# Editing a minibinder against a HypC-family chaperone

The target is a HypC/HybG/HupF family chaperone from Agathobacter, one of a group of small proteins that help hydrogenases mature.

Target sequence: MCVAIPGKVVEIRDNKAIIDFSGNQVEAYIGLVNVKVGDYALVHAGCVIQTMKQTEAEEIAELMGGLAE

The binding site spans a helix bearing both acidic and hydrophobic side chains, the neighboring strands, and several loops. An 82-residue minibinder meets it mainly with its first and third helices.

Starting binder: SLEARRRRILMRELRKERASVERIRREFRGSEDPRKRALAGGFEELLRDIRRVARAKLSSEELRRRIMSFFAEIDRLLAEAQ

Here is the predicted structure of the unmutated complex.
């Protein structure tokens, strides 16, 4: 369900990142893209496929989350 | 306008999606893993679809749905490679 909702990268170890999705942390491979702590990331099948800034992540989460404010 | 803003954000995401798929396709096509090489064609097909959508001048609602379907396809293809 996190297909289009980014999470925050909170830790990087070797070839993996720990990503926080509203308090739920998941581990994902980072071999496809460069990732830094503090980035926002989209994760598919256990892999980070995209990173973005917080403001971009908020915009996308708003549109993809299904609720118009 | 709200529609124009939504379209700008979604087109930015579509461009990022295209770039991600291009990178994954390249990685898979050059892989030593024959399963990944066989799946590169799926990403090529996805790229063609993304390019078609980029040219189609869709409403923000329709564009969002196509972007979601492309994310689902990326997820499926990556899962199949594992």
């Amino acid at each position: 369900m996190c297909v289009a909702i980014p999470g925050k990268v909170v830790e990087i170890r070797d070839n993996k990142a720990i990503i926080d999705f509203s308090g739920n942390q998941v581990e994902a491979y980072i071999g496809l893209v460069n990732v830094k702590v503090g980035d926002y990331a989209l994760v598919h099948a256990g892999c980070v496929i995209q990173t973005m800034k917080q403001t971009e992540a908020e915009e996308i989460a708003e549109l993809m989350g299904g609720l118009a404010e | 306008s709200l529609e124009a803003r939504r379209r700008r954000i979604l087109m930015r995401e579509l461009r990022k999606e295209r770039a991600s798929v291009e990178r994954i396709r390249r990685e898979f096509r050059g892989s030593e893993d024959p399963r990944k090489r066989a799946l590169a064609g799926g990403f090529e097909e996805l790229l063609r679809d993304i390019r078609r959508v980029a040219r189609a001048k869709l409403s923000s609602e329709e564009l969002r749905r196509r972007i979601m379907s492309f994310f689902a396809e990326i997820d499926r293809l990556l899962a199949e490679a594992q």

Binder helix 1 runs along target E56, E59, I60, E62 and L63 and reaches the strand carrying I49 and Q50. Helix 3 covers target A4, L42, H44, I49 and M64.

A script chooses the edits, and each mutant is compared with the current lead, the best design so far. Every structure and outcome here reflects a computer model's view of the interface, with nothing measured in a lab.

## M11R/E13R

Versus the current lead, M11R/E13R is predicted to be a far weaker binder. On helix 1, position 11 has no lasting target contact as either residue. R13 keeps the glutamate's hydrogen bond to target Q50 and packing on I60, and adds M52 and a salt bridge with E56. Binder R12 stops packing on target E56, perhaps through competition between the arginines, but the contacts don't explain so large a drop.

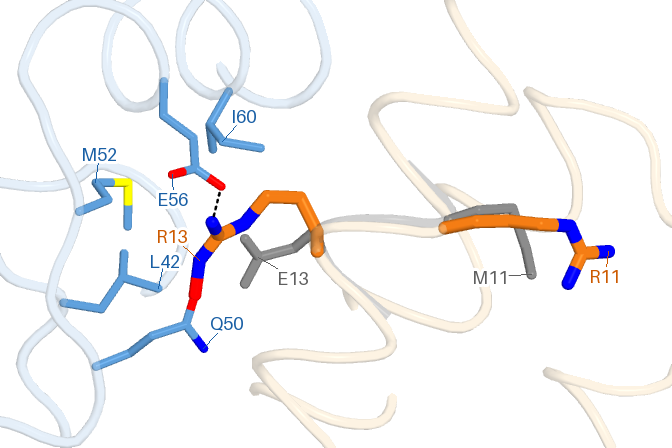
E13R and M11R with target L42, Q50, M52, E56 and I60, showing old side chains in gray, new ones in orange and target residues in blue. Throughout, dashed lines are the polar contacts of just the one model drawn; some don't hold up in repeat predictions, and the text doesn't count them.

## I9M

When I9M is applied, binding is expected to weaken. Binder I9, on helix 1, rests against E59, I60 and L63 of the target helix. Methionine loses I60, and the salt bridge from binder K16 to target E56 also goes. A flexible, unbranched chain may fill this spot less snugly than isoleucine.

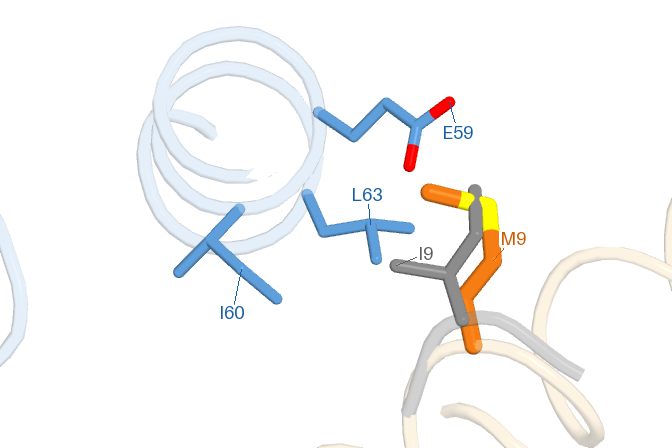
I9M beside target E59, I60 and L63.

## S20Y

Predicted affinity for S20Y is reduced. The small helix 1 serine hydrogen-bonds to the backbone of target I49. Tyrosine trades that bond for packing on target L32, V33 and I49, while binder I74 loses its own contact with I49. Touching more residues apparently doesn't repay what is given up.

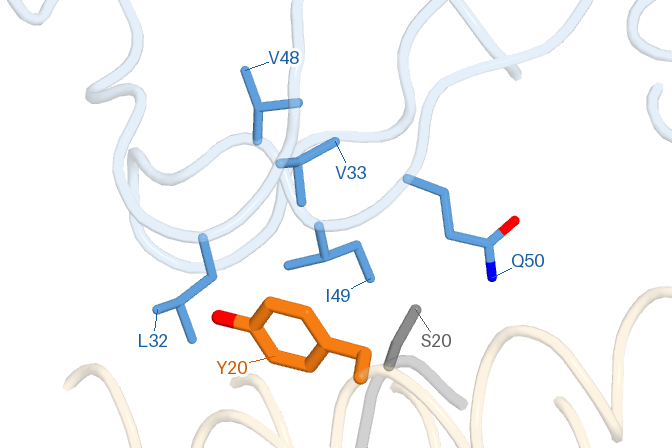
S20Y with target L32, V33, V48, I49 and Q50.

## I9L/I74L

Compared with the current lead, the I9L/I74L mutant is predicted to be the weaker binder. On helix 1, L9 keeps target E59 and L63 but misses I60, as methionine does. On helix 3, L74 keeps target H44 but misses I49. Binder F71 also loses its packing on target I49 and its backbone hydrogen bond to H44. This mutant alone can't apportion the blame.

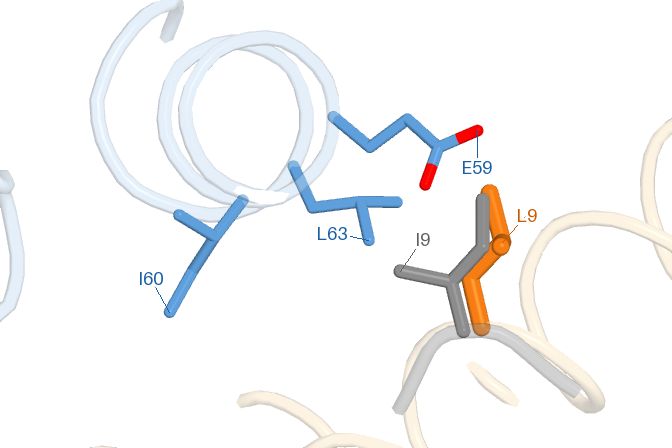
I9L against target E59, I60 and L63.

## E27Q/R64K

With E27Q/R64K, binding is expected to stay about the same. On helix 1, E27 only grazes target L32, whereas Q27 hydrogen-bonds to its backbone. On helix 3, K64 retains the arginine's packing on target M64, and both packs on L63 and bonds to its backbone. New hydrogen bonds can be worth little when they replace bonds to water.

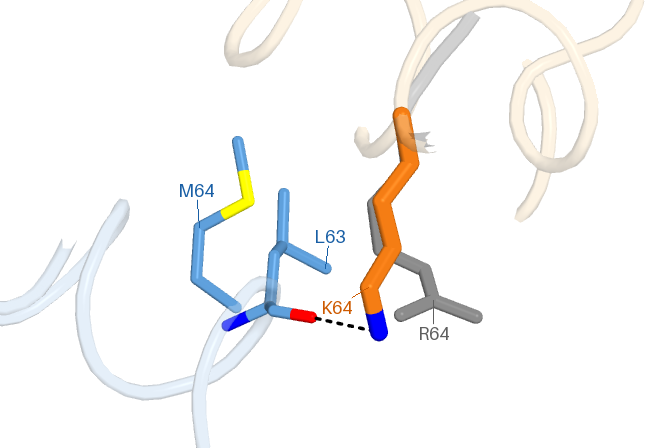
Binder edit R64K near target L63 and M64.

## F71I

Expected affinity for F71I is compromised. From helix 3, the phenylalanine nestles among target A4, L42, H44 and I49, with a backbone hydrogen bond to H44. Isoleucine touches only target V3 and H44 and lacks the bond. Being hydrophobic seems insufficient here without the ring's reach.

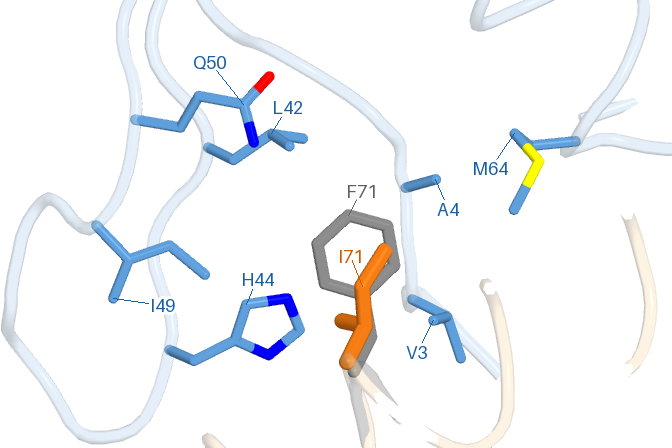
F71I among target V3, A4, L42, H44 and I49.

## R23Y/I67H

Next to the current lead, R23Y/I67H is modelled as much the weaker binder. On helix 1, R23 skims target L32, V33 and I49, while Y23 settles on L32. On helix 3, H67 still meets target M64, but puts a polar ring against a greasy side chain. Binder F71 and I74 both lose target I49, and binder E13 loses its bond to target Q50, suggesting a disturbance that spreads beyond the edits.

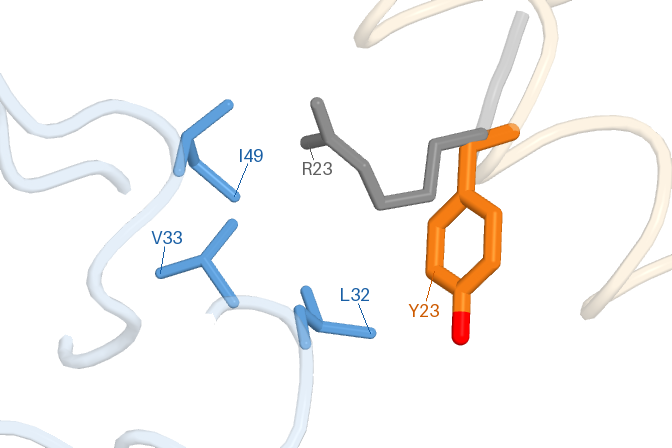
R23Y alongside target L32, V33 and I49.

## S20I/F71Y

Under S20I/F71Y, the predicted hold on the target persists roughly unchanged. I20 packs on target I49 in place of serine's hydrogen bond. Y71 preserves all the phenylalanine's contacts, adding target V3 and a hydrogen bond to Q50. A different aromatic ring thus looks acceptable, though a gain from one edit could mask a loss from the other.

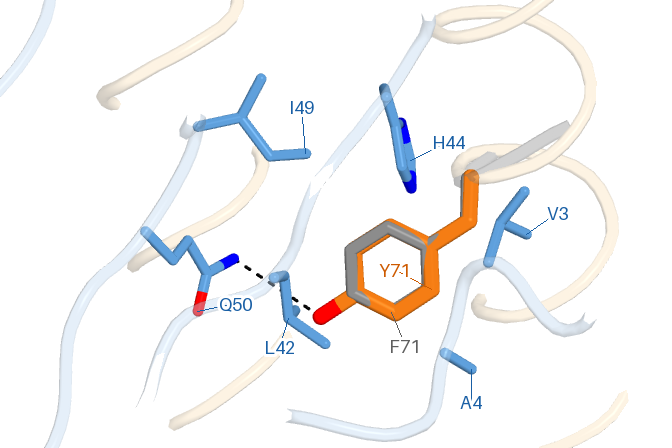
F71Y with target V3, A4, L42, H44, I49 and Q50.

## K16L/D75Q

Predicted affinity for K16L/D75Q is severely compromised. In the current lead, K16 on helix 1 lies against target Q50 and pairs with E56, while D75 on helix 3 touches target H44 and bonds to the A45 backbone. The mutant can't be placed reliably on the target, so its contacts are unknown. Disturbing polar anchors on both helices is a plausible cause.

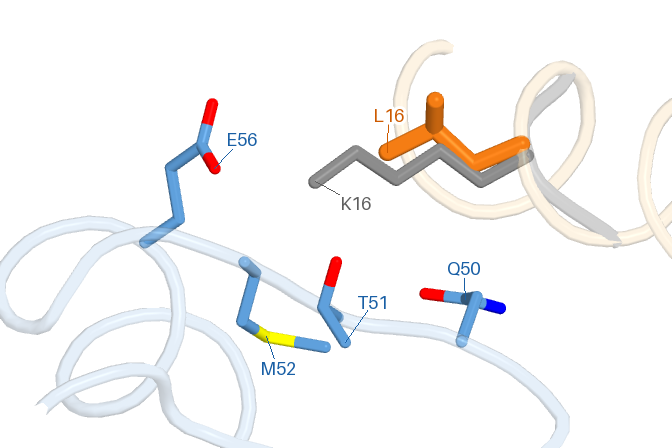
K16L overlaid on the earlier design's pose, with target Q50, T51, M52 and E56.

## E32S

E32S is predicted to bind about as well as the current lead. This binder position lies in a loop, and neither glutamate nor serine makes sustained contact with the target, which likely explains why removing the charge matters little.

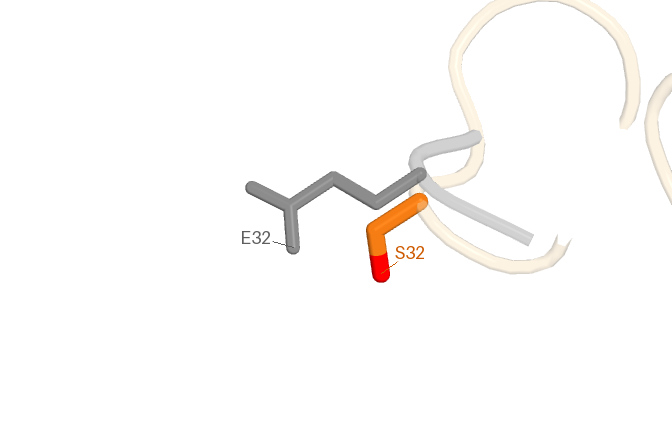
Binder edit E32S, with no target residue near enough to draw.

## R12Y/L78I

When R12Y/L78I is applied, the interaction is expected to weaken. R12 on helix 1 packs against target E56 and forms a salt bridge with E59; uncharged tyrosine merely brushes E56. On helix 3, position 78 shifts from target H44 to A45. Binder R5 picks up a salt bridge with target E59, apparently too little to compensate.

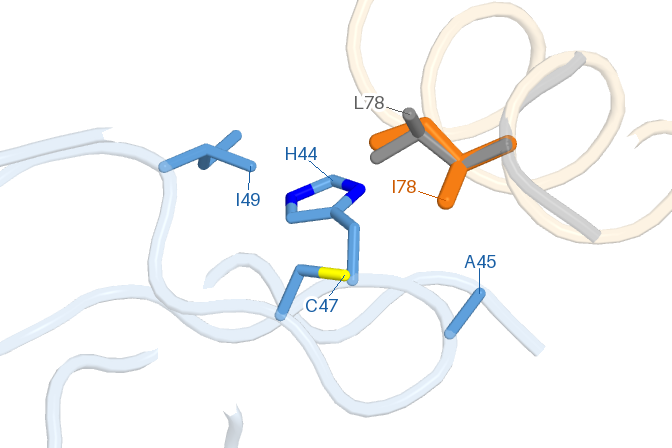
L78I near target H44, A45, C47 and I49.

## L10Q/R64K

Modelled affinity for L10Q/R64K is lower. Position 10 on helix 1 still touches target L63, now with a polar amide. K64 keeps target M64 and again bonds to the L63 backbone. Since R64K is tolerated alongside E27Q, suspicion falls on losing the leucine-to-leucine contact, though L10Q isn't tested alone.

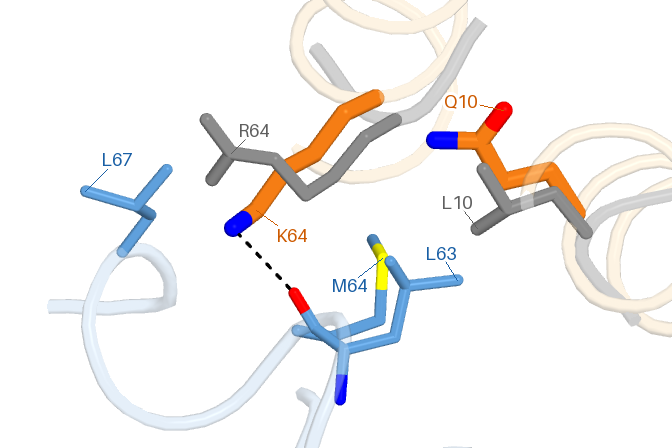
R64K and L10Q with target L63, M64 and L67.

## I74L

Versus the current lead, I74L is predicted to be about as good a binder. Leucine again keeps target H44 and gives up I49. Binder F71 loses its backbone bond to target H44, while binder K16 gains hydrogen bonds to target Q50 and the T51 backbone. This tolerance points to I9L, alone or in combination, as the trouble in I9L/I74L.

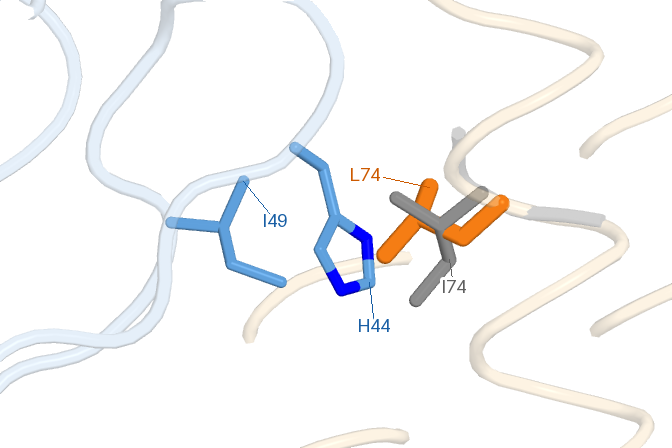
I74L beside target H44 and I49.

## K16R/E27K

With K16R/E27K, binding is expected to strengthen. Both edits lie on helix 1. R16 keeps lysine's contact with target Q50 and salt bridge with E56, and its longer, flat-tipped side chain also reaches M52. K27 rests on target L32, which glutamate hardly reaches, and binder F71 gains target Q50. Either edit could be responsible, and both carry forward into the new lead.

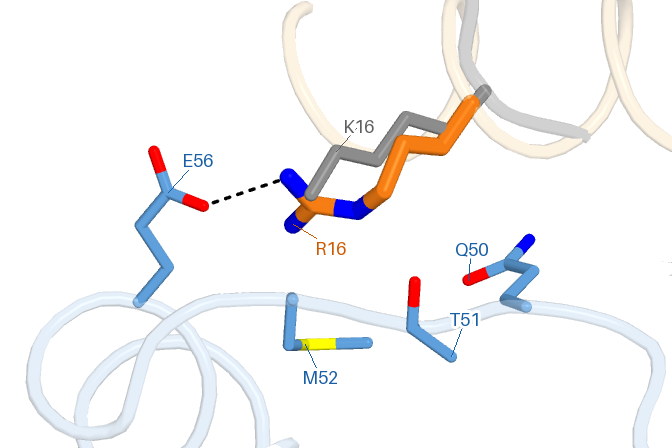
K16R with target Q50, T51, M52 and E56.

## R12N/L78Y

Computed affinity for R12N/L78Y is diminished. In the current lead, R12 forms salt bridges with both target E56 and E59; short, neutral asparagine holds neither. Y78 moves from target H44 to A45, as isoleucine does, and binder F71 loses its backbone bond to H44. The effects of the two edits can't be separated.

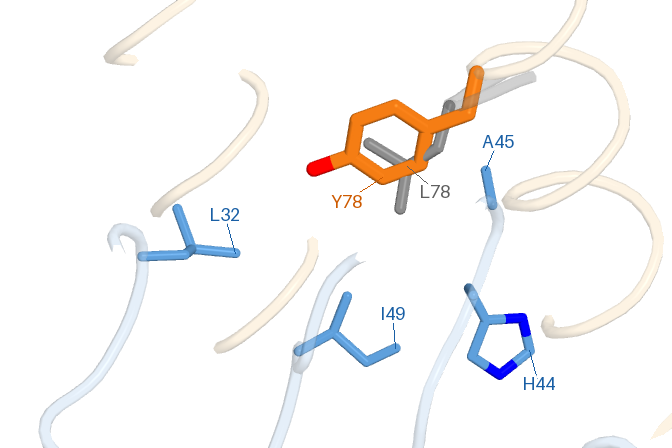
L78Y near target L32, H44, A45 and I49.

## E17Q

E17Q is predicted to be a stronger binder than the current lead. This helix 1 position only brushes target Q50 before and after. Binder S20 now packs against that glutamine and binder R16 no longer does, which hardly explains the gain. Removing a negative charge may suit an acidic target surface. E17Q joins K16R/E27K in the current lead.

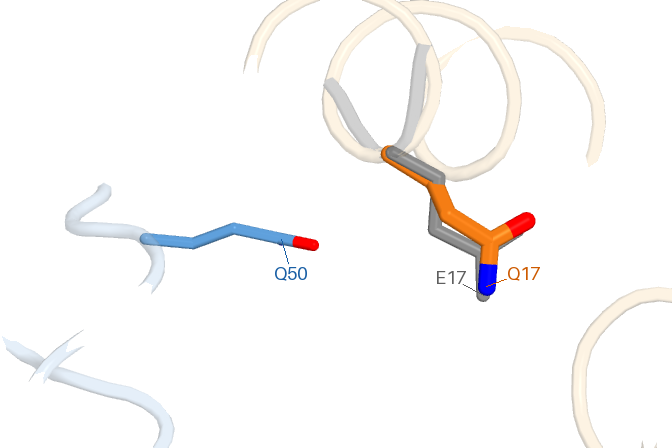
E17Q next to target Q50.

## R12Q/R16N

Applying R12Q/R16N is expected to loosen the binder's grip. Q12 makes no stable contact, and N16 only skims target Q50. Gone are the arginines' salt bridges to target E56 and E59, along with the packing on M52. Neutral amides appear to be poor substitutes for long, positive side chains opposite this acidic patch.

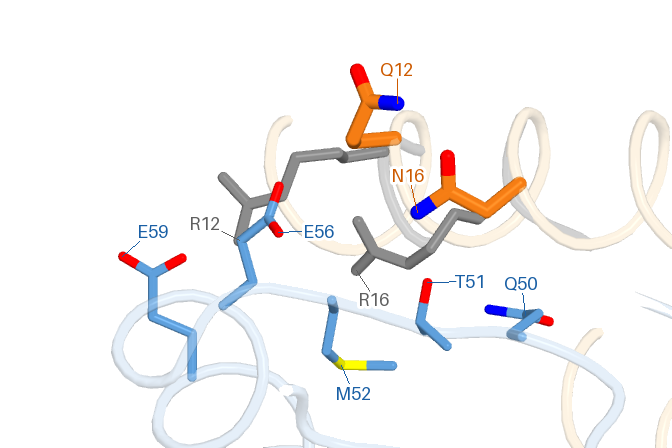
R16N and R12Q with target Q50, M52, E56 and E59.

## R6M/F71D

Predicted affinity for R6M/F71D is compromised. On helix 1, M6 lies against target L63 just as arginine does. F71 in the current lead touches target V3, A4, L42, H44, I49 and Q50, of which aspartate keeps only H44. A short, charged group in a largely hydrophobic pocket is the likelier culprit, although R6M may contribute.

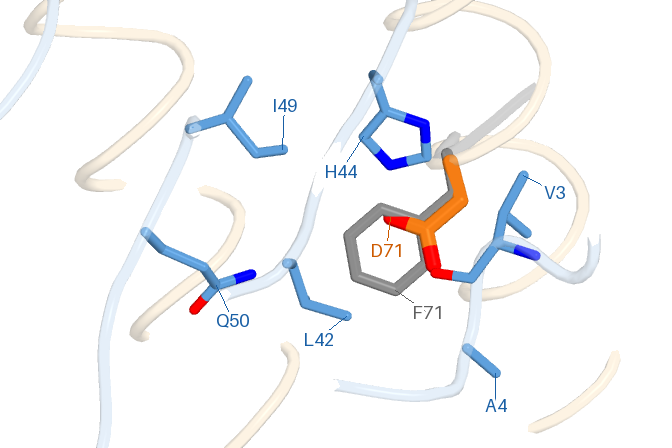
F71D among target V3, A4, L42, H44, I49 and Q50.

## F71V

Against the current lead, F71V is predicted to be a far weaker binder. Valine retains only target H44 from the ring's partners and loses the backbone hydrogen bond. Binder I74 also slips off target H44, and binder R12 loses its salt bridge with target E56. As with F71I, a smaller hydrophobic side chain seems to leave the pocket underfilled.

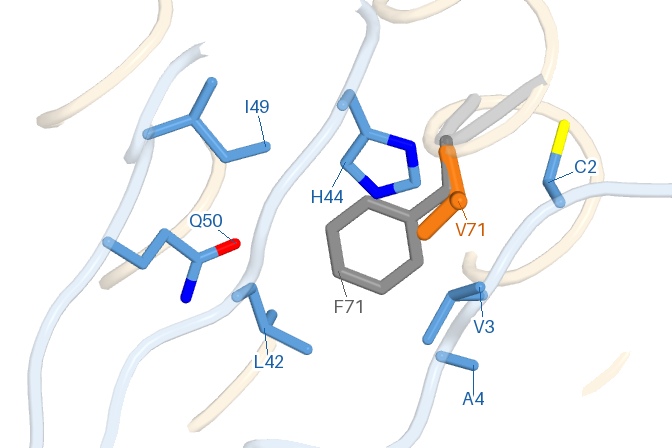
F71V with target V3, A4, L42, H44, I49 and Q50.

## The final design: K16R/E17Q/E27K

The best design overall carries K16R/E17Q/E27K, all on helix 1. It is predicted to bind far better than the starting design, and its interface is modelled with confidence.

Final sequence: SLEARRRRILMRELRRQRASVERIRRKFRGSEDPRKRALAGGFEELLRDIRRVARAKLSSEELRRRIMSFFAEIDRLLAEAQ

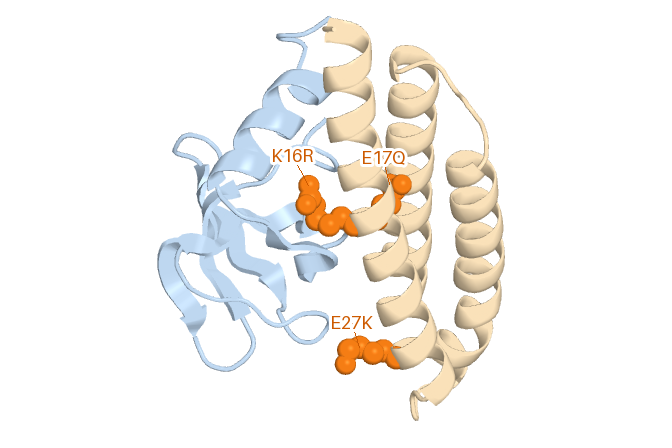
The final complex, with the target in pale blue, the binder in pale orange and side chains changed from the start as orange spheres.

## What this target wants from a binder

On helix 3, the predictions favor a large aromatic residue at position 71, filling the pocket around target A4, L42, H44 and I49. Phenylalanine serves, and tyrosine is tolerated alongside S20I. Binder position 74 accepts isoleucine or leucine.

On helix 1, they favor long, positive side chains at 12 and 16 facing target E56 and E59, and isoleucine at 9 to reach target I60. Serine is preferred to tyrosine at binder position 20, and glutamine to glutamate at 17. Binder K27, against target L32, is supported only together with R16. Binder L10, E13, R23, I67, D75 and L78 also look worth keeping, though that evidence comes from paired edits.

The predictions argue against shrinking the ring at binder position 71, removing the positive charges opposite the acidic helix and, more tentatively, swapping hydrophobic side chains for polar ones against target L63 and M64. Extra contacts alone are no assurance of better predicted binding, especially when existing ones are lost along the way.